Reshaping a minibinder against a ClbS/DfsB family protein

How can a small helical protein cover a surface where greasy and charged side chains lie close together? Shielding the greasy ones from water is favorable, but burying a charge without a partner is costly. That is the problem posed by this site on a ClbS/DfsB family four-helix bundle protein from Chloroflexota. All structures here are models, and every verdict on binding is a prediction calculated from them, not a measurement.

Target sequence: MSTKAQAKKEWIISEMQSVRSELLTEVAALSRRERDTVFLGVWSVRDLLAHLAGWDFANLDAAKSILAGKLPAFYGHKDRDWQTFNAMLVKKYRRDTFREQRAILKKSQQMLVDYLKTIPPEDFNRDFGVRFRGYKVTIQRLLEADVKDVRIHHQQVIDFFRKKR

Starting binder sequence: MSEDEEMKRFLKKKYGIDFDDPDDQGGFFPIDKMLDFILLFLKNGDDPESRRFRRLLKRFVKRLKKK

In silico complex, binder last:
Amino acid sequence: MSTKAQAKKEWIISEMQSVRSELLTEVAALSRRERDTVFLGVWSVRDLLAHLAGWDFANLDAAKSILAGKLPAFYGHKDRDWQTFNAMLVKKYRRDTFREQRAILKKSQQMLVDYLKTIPPEDFNRDFGVRFRGYKVTIQRLLEADVKDVRIHHQQVIDFFRKKR
Amino acid sequence: MSEDEEMKRFLKKKYGIDFDDPDDQGGFFPIDKMLDFILLFLKNGDDPESRRFRRLLKRFVKRLKKK
């Protein structure tokens, strides 16, 4: 077992937890009125969190698919229309209150992290032969995309709701 | 400076997206999804800068999706 592989696995799982914690702290500091404000297309904070919960479950399934040498199912959605796919996830996972919405997101994240911890470190960036448009699909790349996505959303929340002088 | 270079600078500075990094270019799925969300966010902005970058990004994304 490579110490580089173990360190890299620990780092990406820690990064996922860190960026999620920072976003949740940011949105928890907003007032109820601010959390109900549409700020990202047609989404308010609860929609954003529903989207993230949906992707936690999609990424859990994708990690299993990659380990089996299979392309994750979400690559099969029609016409590269991520907006429609994301709207379906929001509809499925949106809850009525911020408290309930935060709870499902914490649960979805914990389930993904718990599963990732069971995966041998060498398998995170191992090539199982999975390709999308000629590009290698690995668990490591899937998780790096998740981290960057959350950072982008955190910056969007900052830019919309914070006022700095 | 070209529109593409201006957009790449904006994306790198604001969101850490680096089109010159081979690791960031390893798959269009993460980039496509991220750019779609940035475009949606700029749509909610009503200041001149948001409107300008929305137009630039829309053209940039269209060029990226054509192969």

The 67-residue binder meets the target mainly through its second helix, with further contacts from the first helix and the loop between them. Each step applies a pair of swaps to the best design so far and is judged against that design. Swapped residues always belong to the binder.

Step 1. Changing Phe29 to Leu and Phe37 to Tyr is predicted to be harmful. Both sit in the second helix. Phe29 lies against the target's Trp55, Phe74, Tyr75 and Trp82, while Phe37 packs against target residues including Trp43, His51 and His153. Leucine gives up a flat aromatic face, and tyrosine adds a hydroxyl that needs a partner. Either could matter, but the variant has no reliable pose to inspect, and the starting design stays.

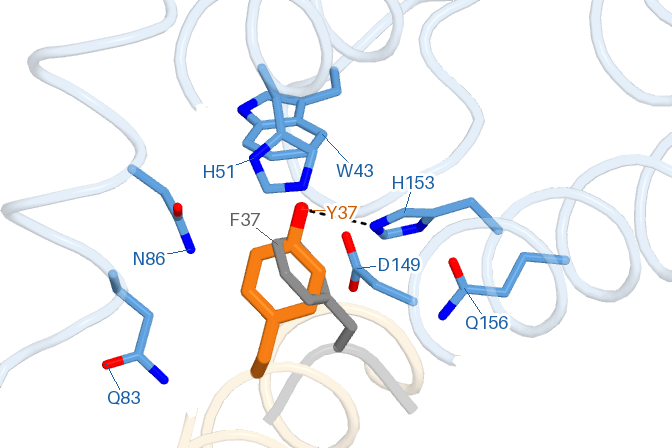
Phe37 to Tyr near the target's Trp43, His51 and His153, with the old side chain gray, the new one orange and target residues blue. The close-ups each come from a single predicted structure, whose polar contacts are dashed; only those that persist from model to model count as bonds in the text.

Step 2. The calculation disfavors Asp36 to Pro with Phe41 to Arg. Asp36 only grazes the target's Trp82, but proline tends to disrupt a helix. Phe41 covers the target's Leu40, Gln156, Asp159 and Phe160, a largely nonpolar contact that arginine may reproduce poorly. The variant's placement is uncertain, so both explanations are inferences.

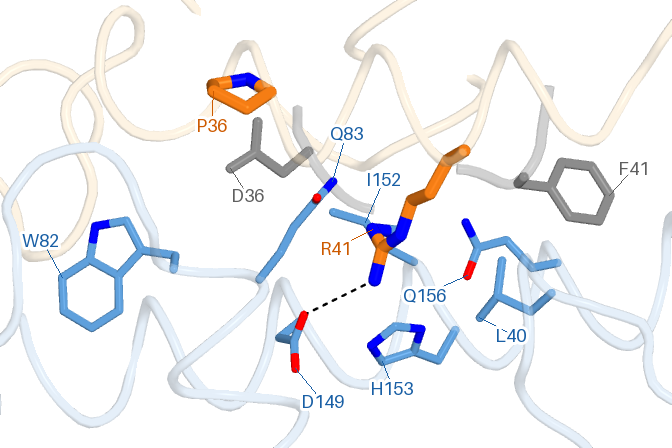
Phe41 to Arg and Asp36 to Pro, with the target's Leu40, Trp82 and Gln156.

Step 3. Lys33 to Gln together with Phe37 to Trp is predicted to be neutral. Lys33 touches the target's Trp55 and Trp82 and forms a salt bridge with its Asp149. Glutamine keeps only Trp55 of these and hydrogen bonds to the target's Asn86. Trp37 retains most of the phenylalanine's contacts. The salt bridge may be dispensable, or the other changes may offset its loss. Neither swap is carried forward.

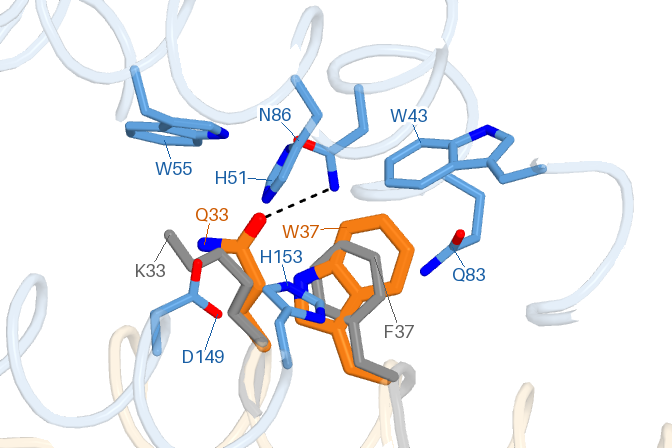
Phe37 to Trp and Lys33 to Gln among the target's Trp43, His51, Trp55, Asn86 and Asp149.

Step 4. With Lys14 to Gln and Phe29 to Ile, the design is expected to be a weaker binder. Glutamine removes the charge that pairs Lys14, in the first helix, with the target's Asp159. Branched isoleucine may fit the target's aromatic cluster less well than a ring, although no dependable pose emerges to show it.

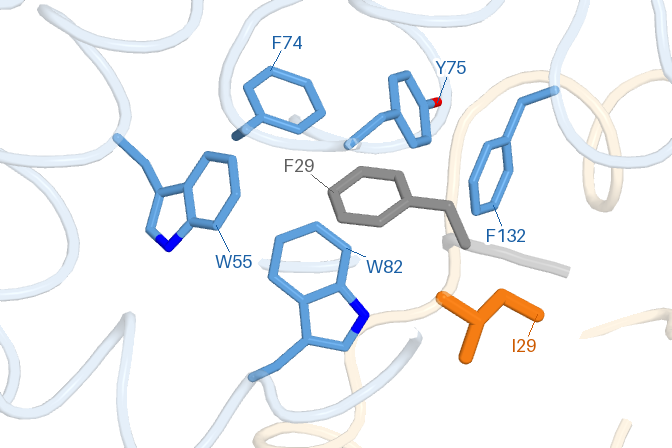
Phe29 to Ile beside the target's Trp55, Phe74, Tyr75 and Trp82.

Step 5. Swapping Gly27 to Asn and Phe28 to Tyr is predicted to improve binding. Early in the second helix, Asn27 just brushes the target's Tyr135, as glycine does. Phe28 hardly reaches the target's Arg133, whereas Tyr28 rests against its Tyr75, Phe132 and Arg141. A ring with a polar tip suits such a mixed surface and plausibly explains the gain, though it is not tested alone. This becomes the best design so far.

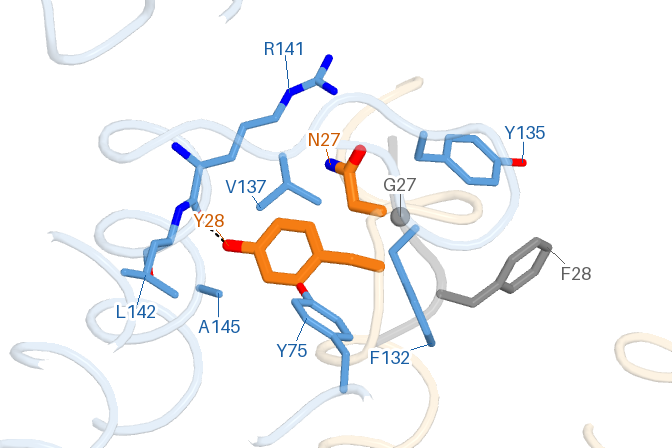
Phe28 to Tyr and Gly27 to Asn, with the target's Tyr75, Phe132, Tyr135 and Arg141.

Step 6. Tyr28 to Ser plus Phe41 to Leu is strongly disfavored by the calculation. Serine keeps a hydroxyl but lacks the ring that meets the target's Tyr75 and Phe132. Leucine offers less surface than Phe41 to the patch around the target's Phe39, Leu40 and Phe160. The pose becomes uncertain, perhaps because packing thins at both ends of the helix.

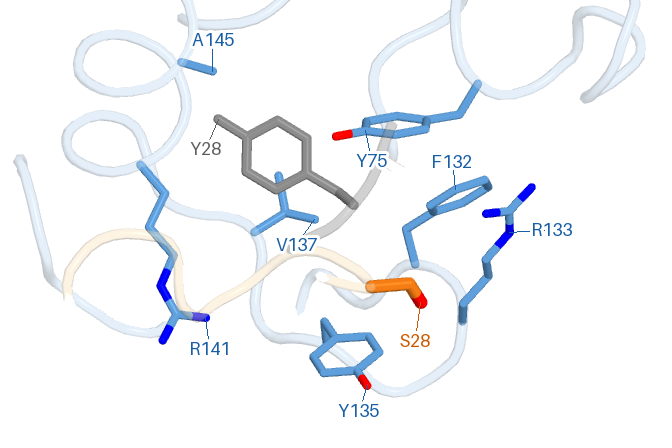
Tyr28 to Ser, laid onto the earlier design's pose, near the target's Tyr75, Phe132 and Arg141.

Step 7. Changing Ile17 to Leu and Phe29 to Lys is predicted to be highly deleterious. Ile17, in the loop after the first helix, touches the target's Ile152, and leucine is a modest change of shape. Putting a charge where Phe29 meets the target's aromatic rings seems the likelier problem, but the model cannot place this variant with confidence.

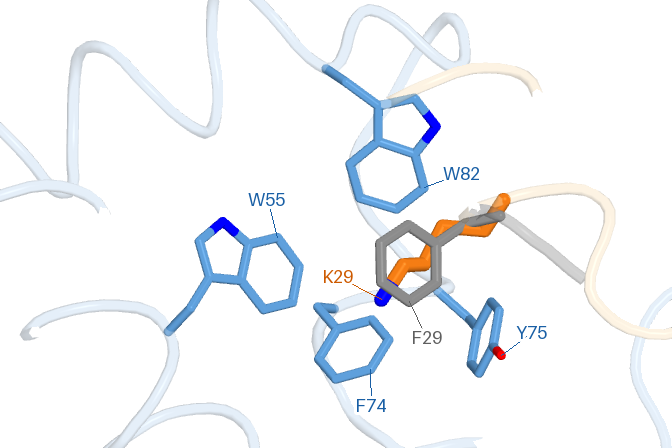
Phe29 to Lys beside the target's Trp55, Phe74, Tyr75 and Trp82.

Step 8. Phe29 to Met with Ile38 to Tyr is expected to give a much weaker binder. Methionine is nonpolar but lacks a rigid ring to lay against the target's aromatic cluster. Ile38, in the second helix, only skims the target's Ile152 and Gln156, and tyrosine would need more room there. No trustworthy pose distinguishes these possibilities.

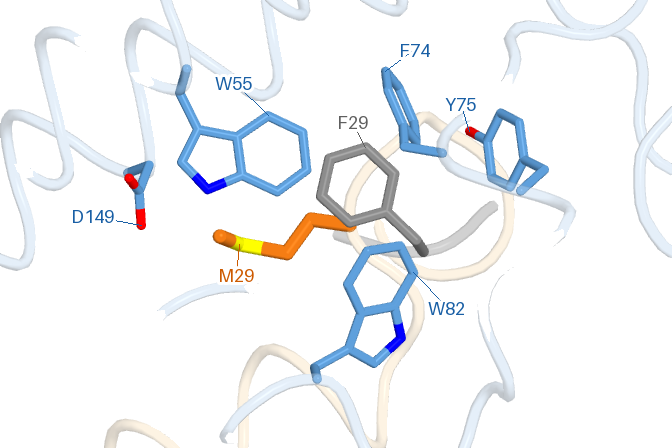
Phe29 to Met near the target's Trp55, Phe74, Tyr75 and Trp82.

Step 9. The pair Ile38 to Glu and Asp47 to Glu is predicted to impair binding severely. Asp47, in the loop after the second helix, scarcely contacts the target's Lys163, and its swap preserves the charge. With both original contacts so light and the new pose unresolved, the interface does not explain the loss. Ile38 might help support the binder's own fold.

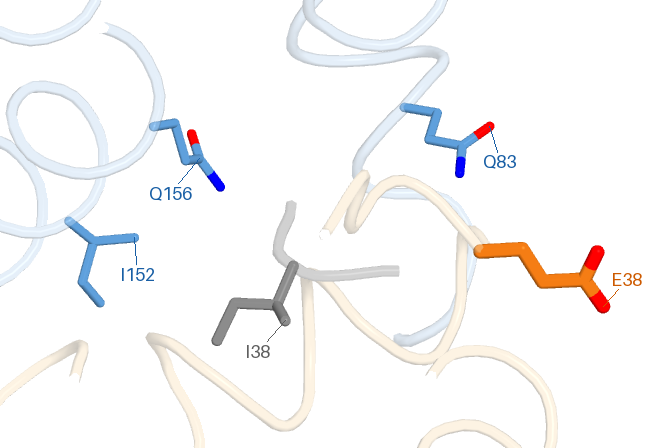
Ile38 to Glu, laid onto the earlier design's pose, with the target's Gln83, Ile152 and Gln156.

Step 10. Gly26 to Tyr alongside Phe37 to Tyr is disfavored by the calculation. Gly26, early in the second helix, has no consistent target contact, yet a large ring could crowd its surroundings. Tyr37 again brings a hydroxyl to the position facing the target's Trp43, His51 and His153. The variant has no clear pose, leaving the cause open.

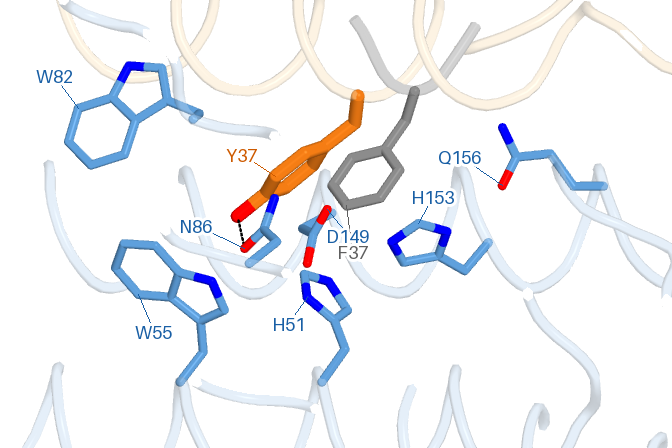
Phe37 to Tyr near the target's His51, Asn86 and His153.

Step 11. Swapping Phe37 to Asp and Asn44 to Ser is predicted to be very harmful. Aspartate replaces the ring with a negative charge, which may be costly to bury. Asn44, at the end of the second helix, hydrogen bonds to the backbone of the target's Gly41, and the shorter serine may not reach. The model is too uncertain to confirm either idea.

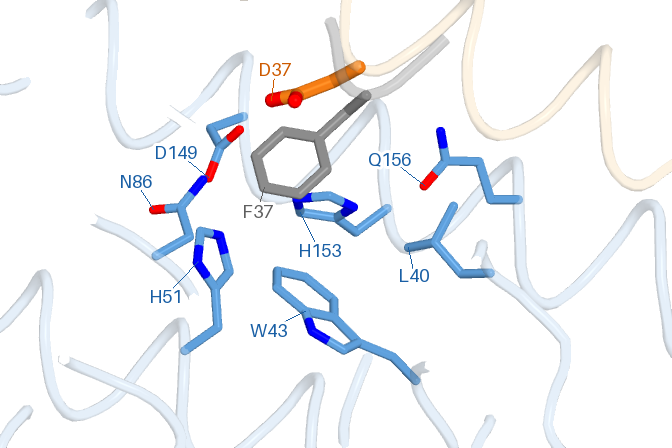
Phe37 to Asp among the target's Trp43, His51, Asp149 and His153.

Step 12. A design carrying Phe37 to Thr and Ile38 to Leu is expected to be a weaker binder. Threonine has less surface to offer the target's Trp43 and His51, and its branching is awkward in a helix. Leucine reshapes a light contact with the target's Ile152. Without a credible pose, neither swap can be singled out.

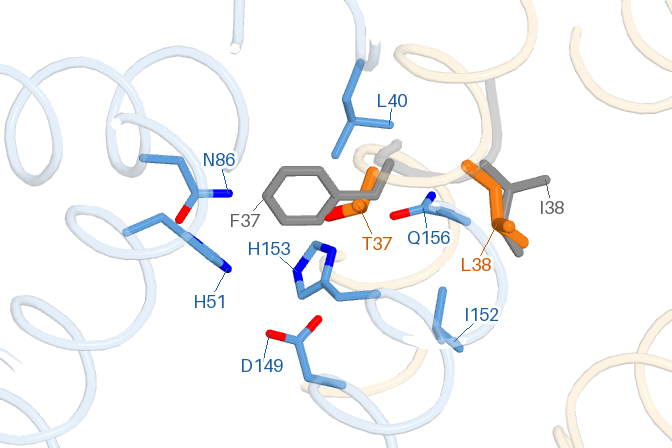
Phe37 to Thr and Ile38 to Leu, with the target's His51, Ile152, His153 and Gln156.

Step 13. The calculation strongly disfavors Asp24 to Gln with Gly26 to Tyr. Neutral glutamine cannot keep the salt bridge from Asp24, near the start of the second helix, to the target's Lys148. Tyrosine again adds bulk at position 26. Both could contribute, though the variant finds no well-defined position on the target.

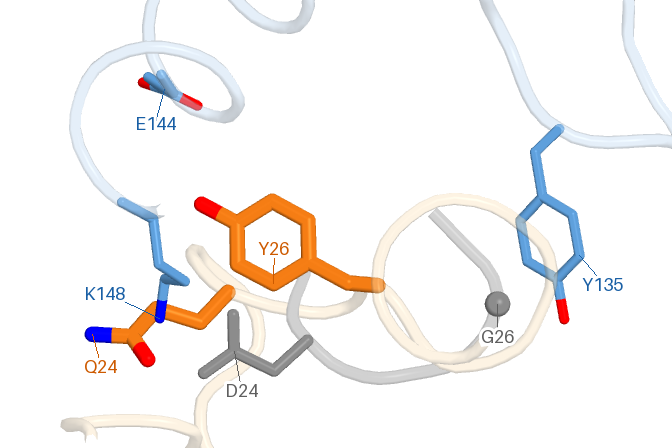
Gly26 to Tyr and Asp24 to Gln, laid onto the earlier design's pose, near the target's Tyr135, Glu144 and Lys148.

Step 14. Asp24 to Pro combined with Asp32 to Gly is predicted to be deleterious. These aspartates form salt bridges with the target's Lys148 and Arg133, respectively. Both charges go, and glycine may also loosen the middle of the helix. The resulting pose is unreliable, and the design from step 5 remains the best so far.

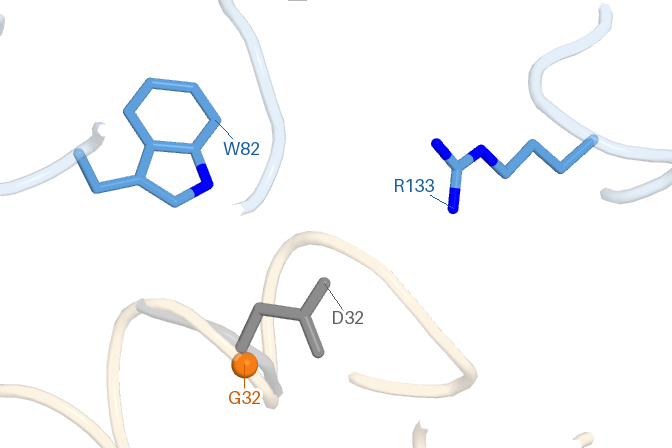
Asp32 to Gly beside the target's Trp82 and Arg133.

Step 15. Changing Pro30 to Phe and Phe37 to Ser is predicted to be highly beneficial. Pro30 touches only the target's Ala145, whereas Phe30 also reaches its Trp55, Phe74 and Leu142. Ser37 gives up the ring's packing and keeps a backbone hydrogen bond to the target's Gln156. Nearby, the binder's Asn27 now hydrogen bonds to the backbone of the target's Arg141, and Phe29 gains contact with the target's Phe132. Filling a nonpolar hollow while removing a proline from the helix probably drives the gain, though serine's share is unknown. Evidently the model does not require a ring at 37 in this setting. Both swaps are carried forward.

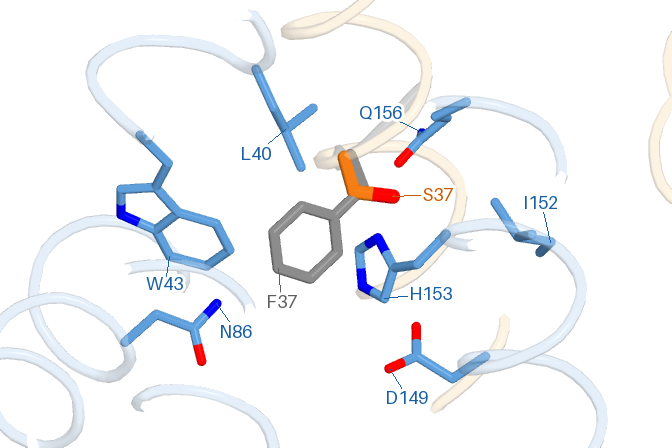
Phe37 to Ser near the target's Trp43, Asn86, His153 and Gln156.

Step 16. Phe29 to His with Leu40 to Ser is expected to yield a far weaker binder. His29 hydrogen bonds to the target's Tyr75 and still touches its Phe132, but loses its Phe74 and Trp82. Late in the second helix, Ser40 trades packing against the target's Gly41 and Gln83 for a backbone hydrogen bond with that glycine. The binder's Asp32 and Asp36 also lose contact with the target's Trp82. The new hydrogen bonds apparently cannot repay the lost packing.

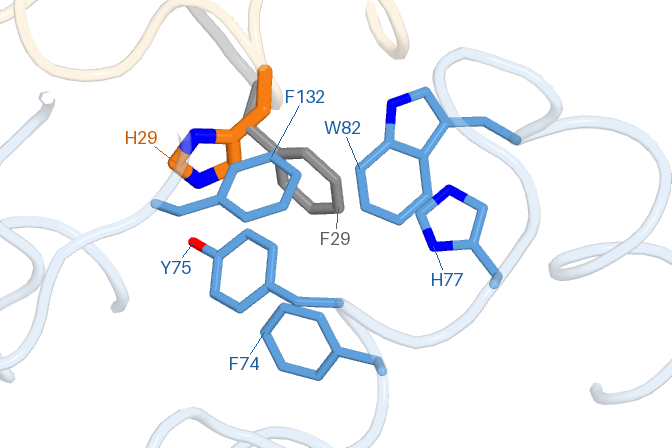
Phe29 to His among the target's Phe74, Tyr75, Trp82 and Phe132.

Step 17. Swapping Gly26 to Glu and Asn44 to Met is predicted to impair binding greatly. Glu26 packs against the target's Tyr135 and forms a salt bridge with its Arg141, but the backbone hydrogen bond that Gly26 now makes to that arginine disappears. Met44 loses contact with the target's Leu40 and the hydrogen bond to its Gly41. A new salt bridge is no guarantee of a gain, and here the lost interactions may matter more.

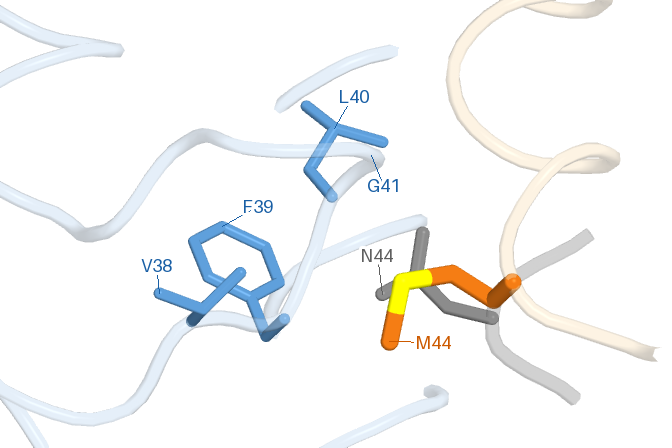
Asn44 to Met beside the target's Val38, Phe39, Leu40 and Gly41.

Step 18. Lys33 to Met together with Gly45 to Leu is favored by the calculation. Met33 gives up the salt bridge to the target's Asp149 but stays against its Trp55 and Trp82, with no charge to bury. Just beyond the second helix, Leu45 reaches the target's Phe160, where glycine makes no lasting contact. The binder's Asp23 gains a salt bridge to the target's Arg141, its Tyr28 and Ile31 gain packing, and its Ser37 loses the backbone hydrogen bond. Better nonpolar coverage is a plausible explanation, and both swaps are kept.

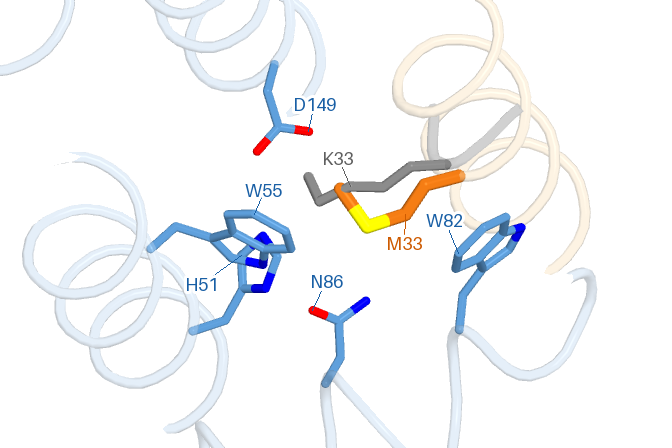
Lys33 to Met near the target's Trp55, Trp82 and Asp149.

The best design overall carries Asn27, Tyr28, Phe30, Met33, Ser37 and Leu45, from steps 5, 15 and 18. Its interface is modeled with confidence, and it is predicted to bind far better than the starting design.

Final binder sequence: MSEDEEMKRFLKKKYGIDFDDPDDQGNYFFIDMMLDSILLFLKNLDDPESRRFRRLLKRFVKRLKKK

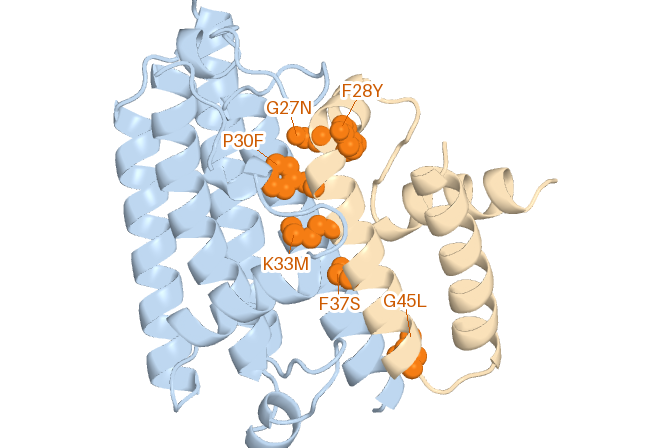
The whole final complex, with the target pale blue, the binder pale orange and the side chains that differ from the start as orange spheres.

What does this target want from a binder? Because every swap comes with a partner, single-position preferences are inferences. The predictions favor an aromatic core of binder Tyr28, Phe29 and Phe30, covering the target's Trp55, Phe74, Tyr75, Trp82, Phe132 and Leu142. Nonpolar Met33 and Met34 extend this surface. At the far end, they favor binder Phe41 and Leu45 against the target's Phe160, with Leu40 and Ile38 alongside. Position 37 can be as small as serine, at least with Phe30 present.

Around this core, the predictions favor keeping binder Asp24 opposite the target's Lys148 and Lys14 opposite its Asp159, with Asn27 and Asn44 hydrogen bonding to the target backbone. They argue against replacing Phe29, Ile38 or Phe41, enlarging Gly26, placing an acid at 37, or putting proline in the middle of the binding helix. Above all, they favor close nonpolar packing over trading it for extra polar contacts.